Biochemist: The target is a glutaredoxin from Spirochaetaceae.

Target sequence: MFDQITFQRVEGKKNKHHITFLGLSTCGFCKRGIAFLNDNGFEYEYIYVDKIDPKTKKAIVEEFRDKFDTRLHYPTIIIDDEHYEMGFVRPAWEKRLEV

Starting minibinder sequence: SQVEKLIRMVERVIRSVGKPALAEDFKEFAAEFNRFPDDNEGKDYNPIFIELLEEYQLAFNPVQDDESTNREIREALLRVRGVLRRV

Predicted complex (target, then binder):
Amino acid sequence: MFDQITFQRVEGKKNKHHITFLGLSTCGFCKRGIAFLNDNGFEYEYIYVDKIDPKTKKAIVEEFRDKFDTRLHYPTIIIDDEHYEMGFVRPAWEKRLEV
Amino acid sequence: SQVEKLIRMVERVIRSVGKPALAEDFKEFAAEFNRFPDDNEGKDYNPIFIELLEEYQLAFNPVQDDESTNREIREALLRVRGVLRRV
């Protein structure tokens, strides 16, 4: 997914999964989601869609909807281009990421 | 209580849907909601609290992202209020 989009990358020892984080820079739960990934040592890529040009944001939103047949909400992690967790809920992310 | 305060605040937000005050009213509600502690003595694992966090985050996006209809925004906020009343 997102072949033409440049993400910010964060290195981490836990790199079993390809993790893409989509968030809003003004969102408290997005900050909590990032803190969760960092605290657990995950490698991930991220973008704050409110900090990129509108055409790139629109492409992300449309590609997510096309792939998963649902409206993107923030924060969201996409795992291995196959699964997603929408909204930061600690037990759900722990289960998905095998914490 | 904080829950009673949050109920009053979300009711004000619901009344402001479709009006210019919506953004500021929601900002005030969000600020108070964000004072709910992350992992406050295991609340992250309590099923009703999990439901609250899910519904709140679903309501946050339409209010902050101008792609939702007033009906969708109102319905999302009503679900948050409904869960708050069960907390």
């Amino acid at each position: 997914m997102f072949d033409q989009i440049t993400f910010q990358r964060v290195e981490g020892k836990k790199n079993k999964h390809h993790i893409t984080f989509l968030g809003l820079s003004t969102c408290g739960f997005c900050k909590r989601g990032i803190a969760f990934l960092n605290d657990n040592g995950f490698e991930y890529e991220y973008i704050y869609v409110d900090k990129i040009d509108p055409k790139t944001k629109k492409a992300i939103v449309e590609e997510f909807r096309d792939k998963f047949d649902t409206r993107l909400h923030y924060p969201t992690i996409i795992i291995d281009d196959e699964h997603y967790e929408m909204g930061f809920v600690r037990p759900a992310w722990e289960k998905r990421l095998e914490v | 209580s904080q829950v009673e305060k949050l109920i009053r605040m979300v009711e004000r937000v619901i009344r402001s849907v479709g009006k210019p005050a919506l953004a500021e009213d929601f900002k005030e509600f969000a600020a108070e909601f964000n004072r709910f502690p992350d992992d406050n003595e295991g609340k992250d694992y309590n099923p009703i609290f999990i439901e609250l966090l899910e519904e709140y985050q679903l309501a946050f996006n339409p209010v902050q992202d101008d792609e939702s209809t007033n009906r969708e925004i109102r319905e999302a906020l009503l679900r948050v209020r409904g869960v708050l009343r069960r907390v």

Structural biologist: Every structure and binding outcome here comes from computation rather than measurement.

Biochemist: What is the expected effect of Y56F on binding?

Structural biologist: It is expected to diminish binding relative to the start. Tyr56, on the binder's third helix, rests against the target's Phe29. Phenylalanine removes only the hydroxyl, yet the variant cannot be placed reliably on the target. The hydroxyl may matter, but the contacts don't show why.

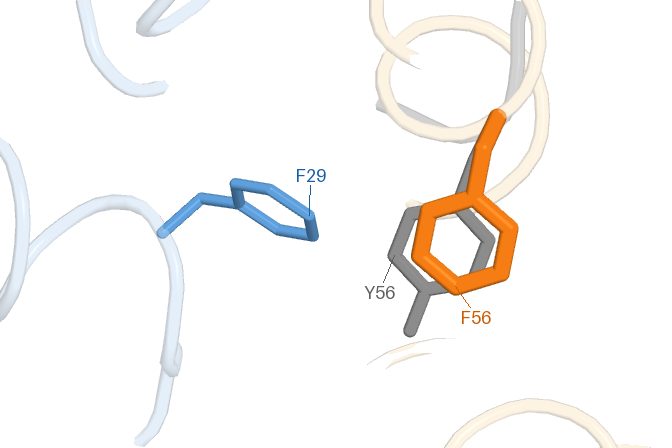
Y56F beside target Phe29, with the old side chain gray, the new one orange and the target blue. Here and below, any dashes link polar atoms that lie close in one sampled model; the description keeps to bonds found in a majority of the models.

Biochemist: After F36Y/Q57M, does the binder hold on more or less avidly?

Structural biologist: Far less avidly, by prediction. Binder Phe36, on helix 2, only grazes target Arg32. Binder Gln57, on helix 3, lies against target Phe29, Gly87 and Phe88 and hydrogen-bonds to the Phe88 backbone. No dependable bound structure emerges for the variant. I suspect methionine's lack of an amide for that bond, but the swaps aren't separated.

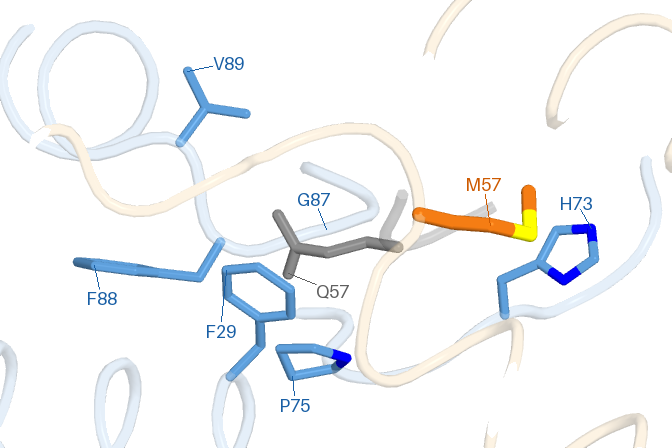
Q57M among target residues including Phe29, Gly87 and Phe88.

Biochemist: Y45D: keep or toss?

Structural biologist: Toss; predicted binding worsens. Tyr45 reaches from a binder loop to cover target Pro91 and Glu94, hydrogen-bonding to the latter. With aspartate, the binder's placement becomes uncertain. Losing the ring and bringing a negative charge near a glutamate could both hurt.

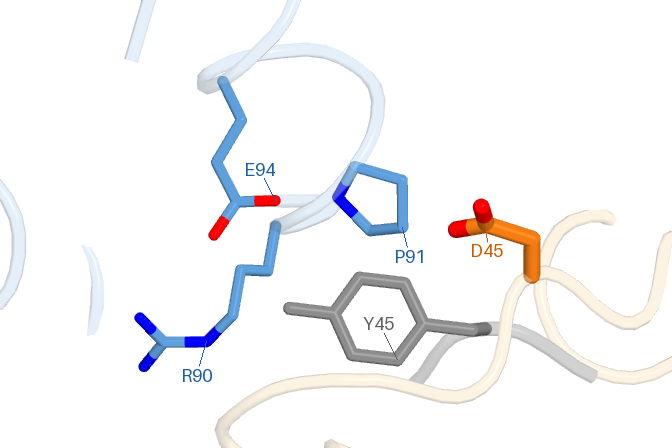
Y45D with target Arg90, Pro91 and Glu94.

Biochemist: Is E54P harmful or helpful?

Structural biologist: Very harmful, the prediction says. Binder Glu54 only brushes target Val89, so it has little direct contact to lose, yet the variant finds no convincing fit. Proline lacks a backbone amide hydrogen and probably disrupts helix 3, which carries much of the interface.

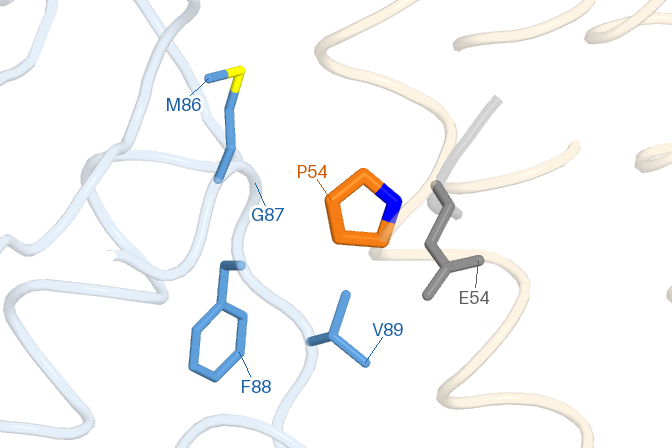
E54P with target Met86, Gly87, Phe88 and Val89.

Biochemist: How would you tag P62L: better, worse or tie?

Structural biologist: Far better, as modelled, so it becomes the best design so far and later trials carry it. Binder Pro62, on helix 3, has no consistent target contact, and leucine only skims target Arg71 and His73. Elsewhere, binder Phe60 and Gln64 gain contact with target Leu24, while binder Leu58 leaves His73. Removing proline plausibly lets this end of the helix settle against the target.

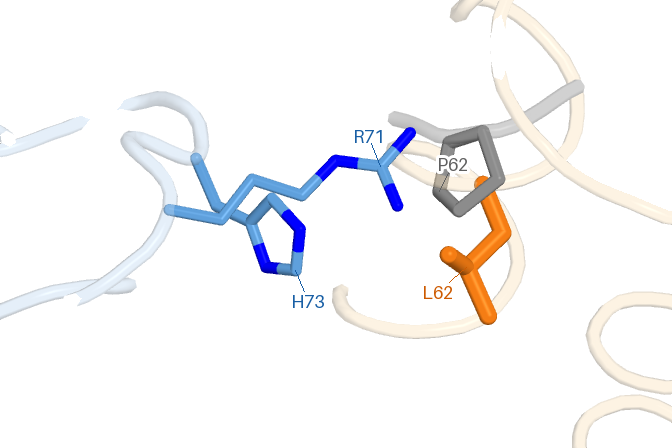
P62L with target Arg71 and His73.

Biochemist: What should N34D/D44E do to binding?

Structural biologist: It is expected to have little effect. On binder helix 2, Asn34 lightly touches target Gly28, Phe29 and Arg32, whereas aspartate makes a backbone hydrogen bond to Arg32. In the binder loop, glutamate preserves Asp44's packing and salt bridge with target Arg90. However, binder Phe36 loses its backbone bond to Arg32, and binder Asp38 loses its Arg32 packing and Arg90 salt bridge. The changes may offset each other, and neither swap is kept.

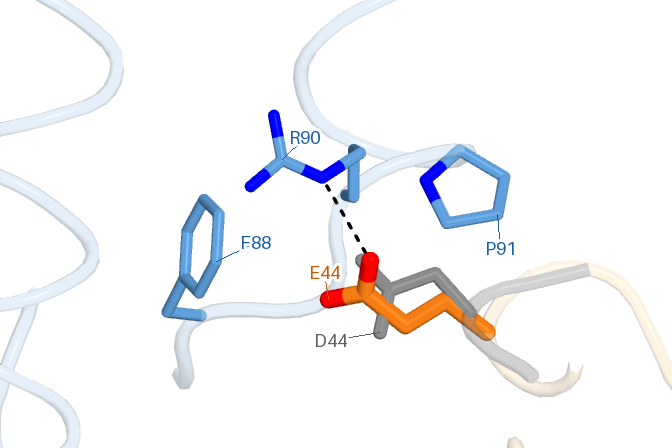
D44E with target Phe88, Arg90 and Pro91.

Biochemist: Does Y45M/Y56N bind more or less avidly?

Structural biologist: Much less avidly, it seems from the model. Binder Tyr45 contacts target Arg90, Pro91 and Glu94, but methionine just grazes Pro91 and drops the Glu94 hydrogen bond. Binder Asn56 scarcely reaches target Phe29, where tyrosine sits snugly. The same binder Phe36 and Asp38 contacts go as in the previous trial. Losing both rings is the likely cost, though I can't apportion it.

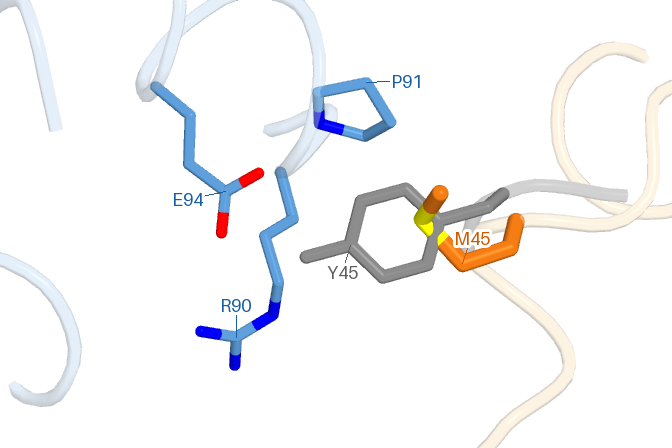
Y45M with target Arg90, Pro91 and Glu94.

Biochemist: Keep or toss E67D/T69D?

Structural biologist: Either; predicted binding hardly moves, so the best design so far stands. Both positions lie in a binder loop. Residue 67 merely brushes target Arg71 with either acid, and residue 69 has no lasting target contact before or after.

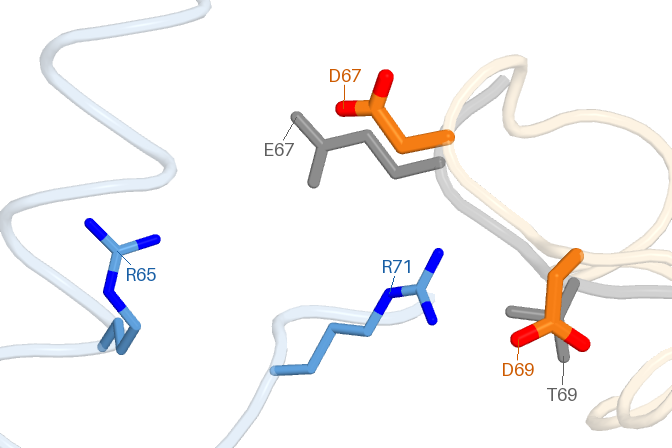
E67D/T69D with target Arg65 and Arg71.

Biochemist: Does I50H/E54D help or harm?

Structural biologist: It harms predicted binding. Ile50, on binder helix 3, spans target Val89 and Pro91, while histidine holds only Val89. Binder residue 54 still just skims Val89. Binder Asp44 loses its salt bridge to target Arg90 but gains Pro91, and binder Leu53 gains Val89. A polar ring may suit this nonpolar patch poorly, and aspartate is a weak helix former, so either swap could be responsible.

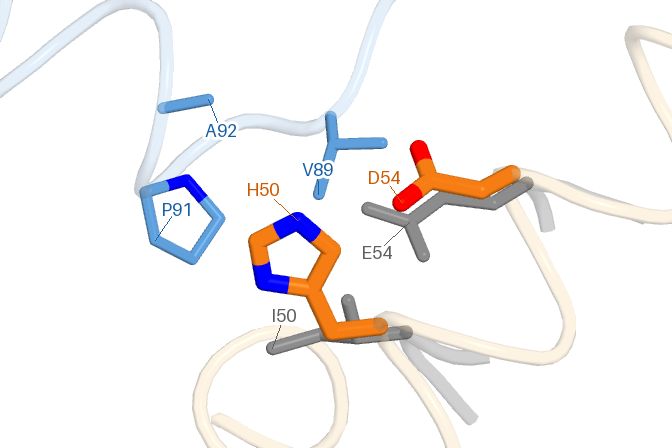
I50H/E54D with target Val89, Pro91 and Ala92.

Biochemist: Better, worse or tie for D44E alone?

Structural biologist: A predicted tie. The longer acid in the binder loop still lies against target Arg90 and pairs with its charge. Binder Asp38 stops packing against target Arg32, at no evident cost.

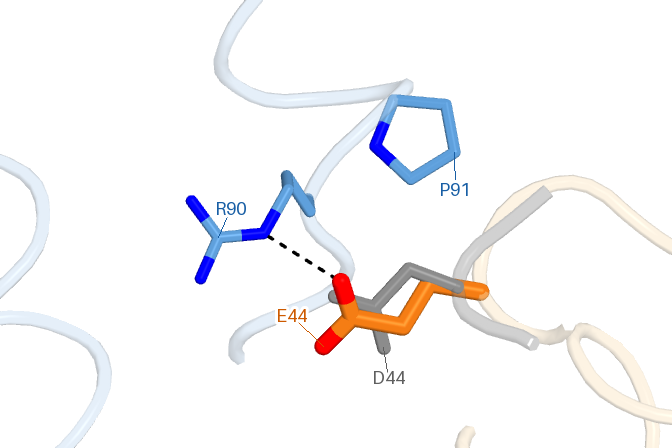
D44E with target Arg90 and Pro91.

Biochemist: And the expected effect of N34D alone?

Structural biologist: Essentially none is expected. Binder residue 34 again goes from glancing contacts to a backbone hydrogen bond with target Arg32. Meanwhile, binder Ile50 slips off target Pro91 and binder Phe60 off target Leu24, perhaps cancelling any gain.

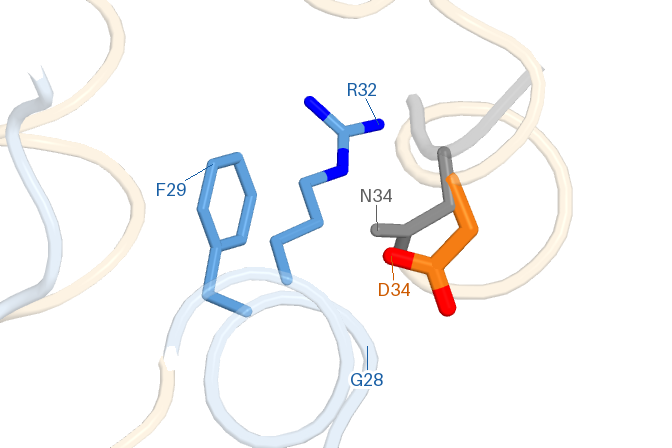
N34D with target Gly28, Phe29 and Arg32.

Biochemist: After D44N, is binding more or less avid?

Structural biologist: Apparently neither; computed binding looks unchanged. The neutral amide gives up binder Asp44's packing and salt bridge with target Arg90, and binder Tyr45 loses its packing against target Glu94. That salt bridge therefore seems dispensable.

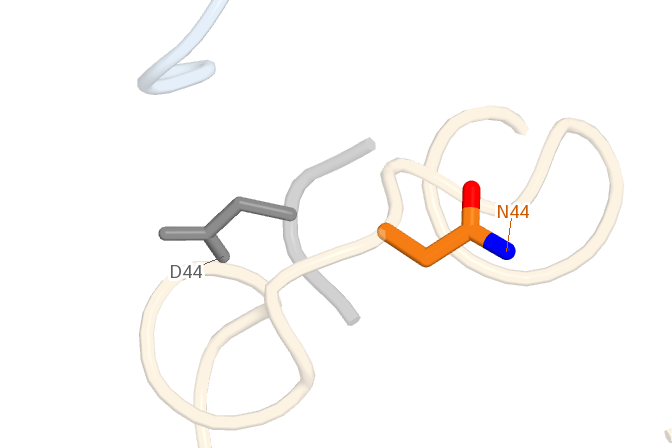
D44N, with the old binder laid onto the new pose and no target residue close enough to draw.

Biochemist: E67H: keep or toss?

Structural biologist: Either, as modelled binding is about the same, so binder Glu67 stays. Both side chains only graze target Arg71, suggesting that charge matters little at this loop position. Binder Ile50 also loses contact with target Pro91.

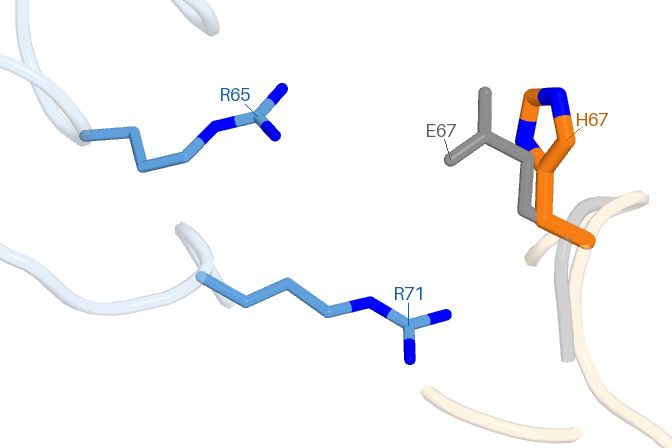
E67H with target Arg65 and Arg71.

Biochemist: Is F33W harmful or helpful?

Structural biologist: Neither, by prediction. Phe33, on binder helix 2, leans on target Phe29, while the bulkier tryptophan finds no stable contact. Binder Phe36 loses its backbone bond to target Arg32, and binder Asp38 its salt bridges to target Arg32 and Arg90. In possible compensation, binder Asp44 pairs with Arg32, binder Glu54 meets target Val89, and binder Phe60 reaches Phe29.

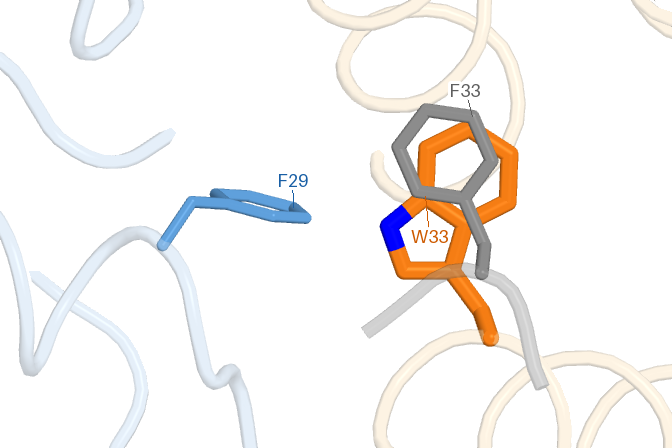
F33W beside target Phe29.

Biochemist: Which tag fits Y45F/I50V: better, worse or tie?

Structural biologist: Worse, as computed. Binder Phe45 keeps target Pro91 but loses tyrosine's contacts with target Arg90 and Glu94, including the hydrogen bond. The smaller binder Val50 holds target Val89 but not Pro91. Binder Glu41 replaces Asp38 in pairing with Arg90, while binder Phe36's bond and Asp38's packing with target Arg32 disappear. The missing hydroxyl, the trimmed side chain or both could explain it.

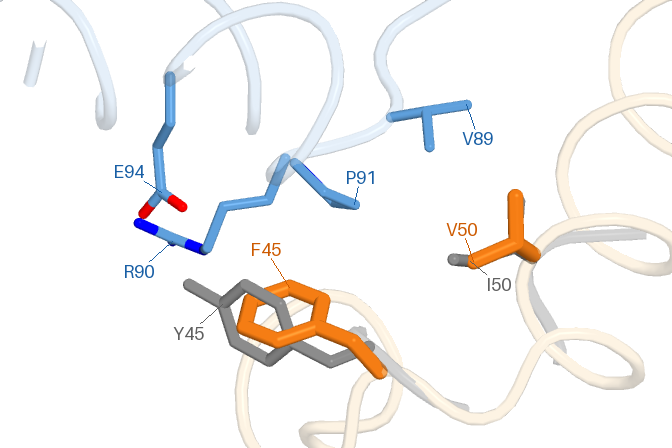
Y45F/I50V with target Val89, Arg90, Pro91 and Glu94.

Biochemist: What is N34L expected to do?

Structural biologist: It is expected to leave binding about level. Where binder Asn34 makes only light contact, leucine nestles against target Gly28 and Phe29 and bonds through its backbone to target Arg32. Binder Asp38 loses its salt bridge to Arg32, which may offset the extra packing.

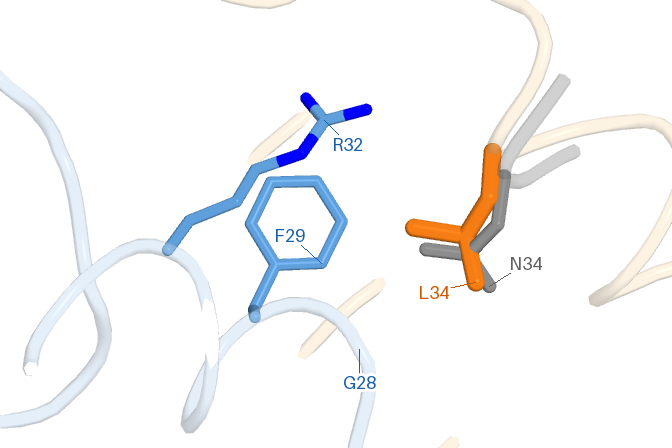
N34L with target Gly28, Phe29 and Arg32.

Biochemist: With P37V/E54R, does it bind more or less avidly?

Structural biologist: More avidly, the model suggests, making this the best design so far. On binder helix 2, Pro37 only brushes target Arg32, whereas valine presses against both Arg32 and target Phe29. Binder Arg54 lies against target Val89, which glutamate hardly reaches. Binder Asn34 gains a hydrogen bond to Arg32, though binder Phe36 loses its own, and binder Asp38 loses its Arg32 packing and its salt bridge to target Arg90. Replacing a helical proline and adding arginine's long hydrocarbon stem could each help, but neither swap is tried alone.

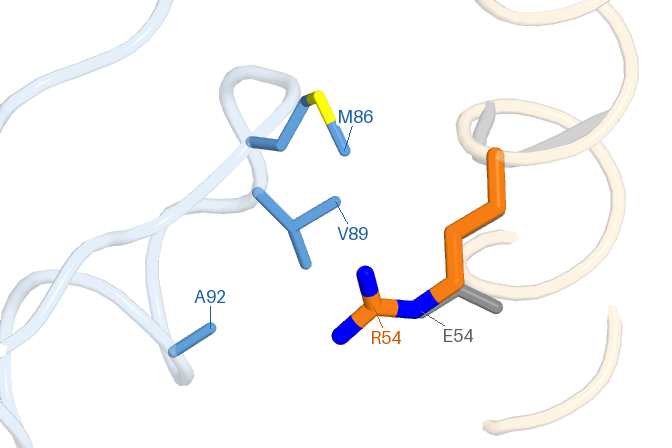
E54R with target Met86, Val89 and Ala92.

Biochemist: On that design, keep or toss D44T?

Structural biologist: Either; predicted binding is essentially unaffected, so binder Asp44 stays. Threonine gives up the packing and salt bridge with target Arg90, only skimming it and target Pro91, and binder Tyr45 also leaves Arg90. As with asparagine, the charge appears optional.

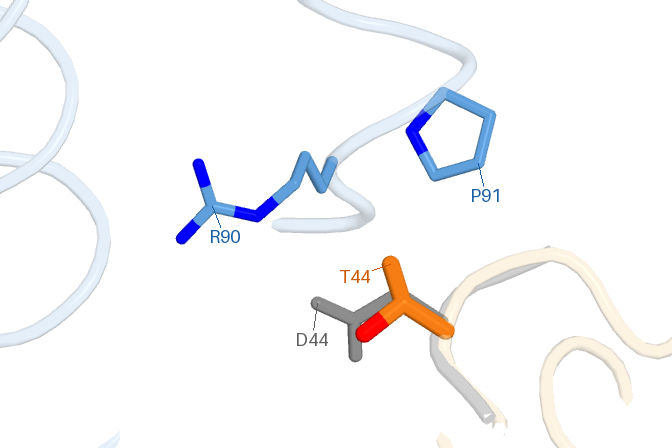
D44T with target Arg90 and Pro91.

Biochemist: Which design ranks best overall?

Structural biologist: The one carrying P37V/E54R/P62L. It is predicted to bind far better than the start, and its interface is modelled with confidence.

Final sequence: SQVEKLIRMVERVIRSVGKPALAEDFKEFAAEFNRFVDDNEGKDYNPIFIELLREYQLAFNLVQDDESTNREIREALLRVRGVLRRV

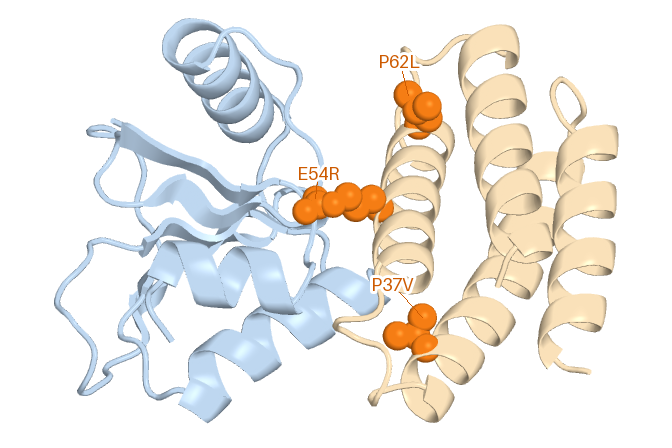
The final complex, with the target pale blue, the binder pale orange and the P37V/E54R/P62L side chains as orange spheres.

Biochemist: So what does this target want from a binder?

Structural biologist: The predictions favor nonpolar and aromatic side chains around target Phe29, supplied by binder Phe33, Val37, Leu53 and Tyr56. They favor tyrosine at binder position 45, with its ring on target Pro91 and a hydrogen bond to target Glu94. Binder Ile50 and Arg54 offer hydrocarbon surface to target Val89, while binder Phe60 and Gln64 cover target Leu24.

The amides of binder Gln57 and Asn61 bond to the target backbone at Phe88 and Tyr74, respectively. Binder Asp38 pairs with target Arg32, and binder Asp65 and Glu72 with target Arg71, though no trial isolates these amides or acids. Binder positions 33, 34, 44, 67 and 69 tolerate the swaps tried.

The predictions favor leucine over proline at binder position 62. They argue against putting proline into helix 3 or replacing Tyr45 or Tyr56, and, less certainly because those swaps come in pairs, against changing Ile50 or Gln57.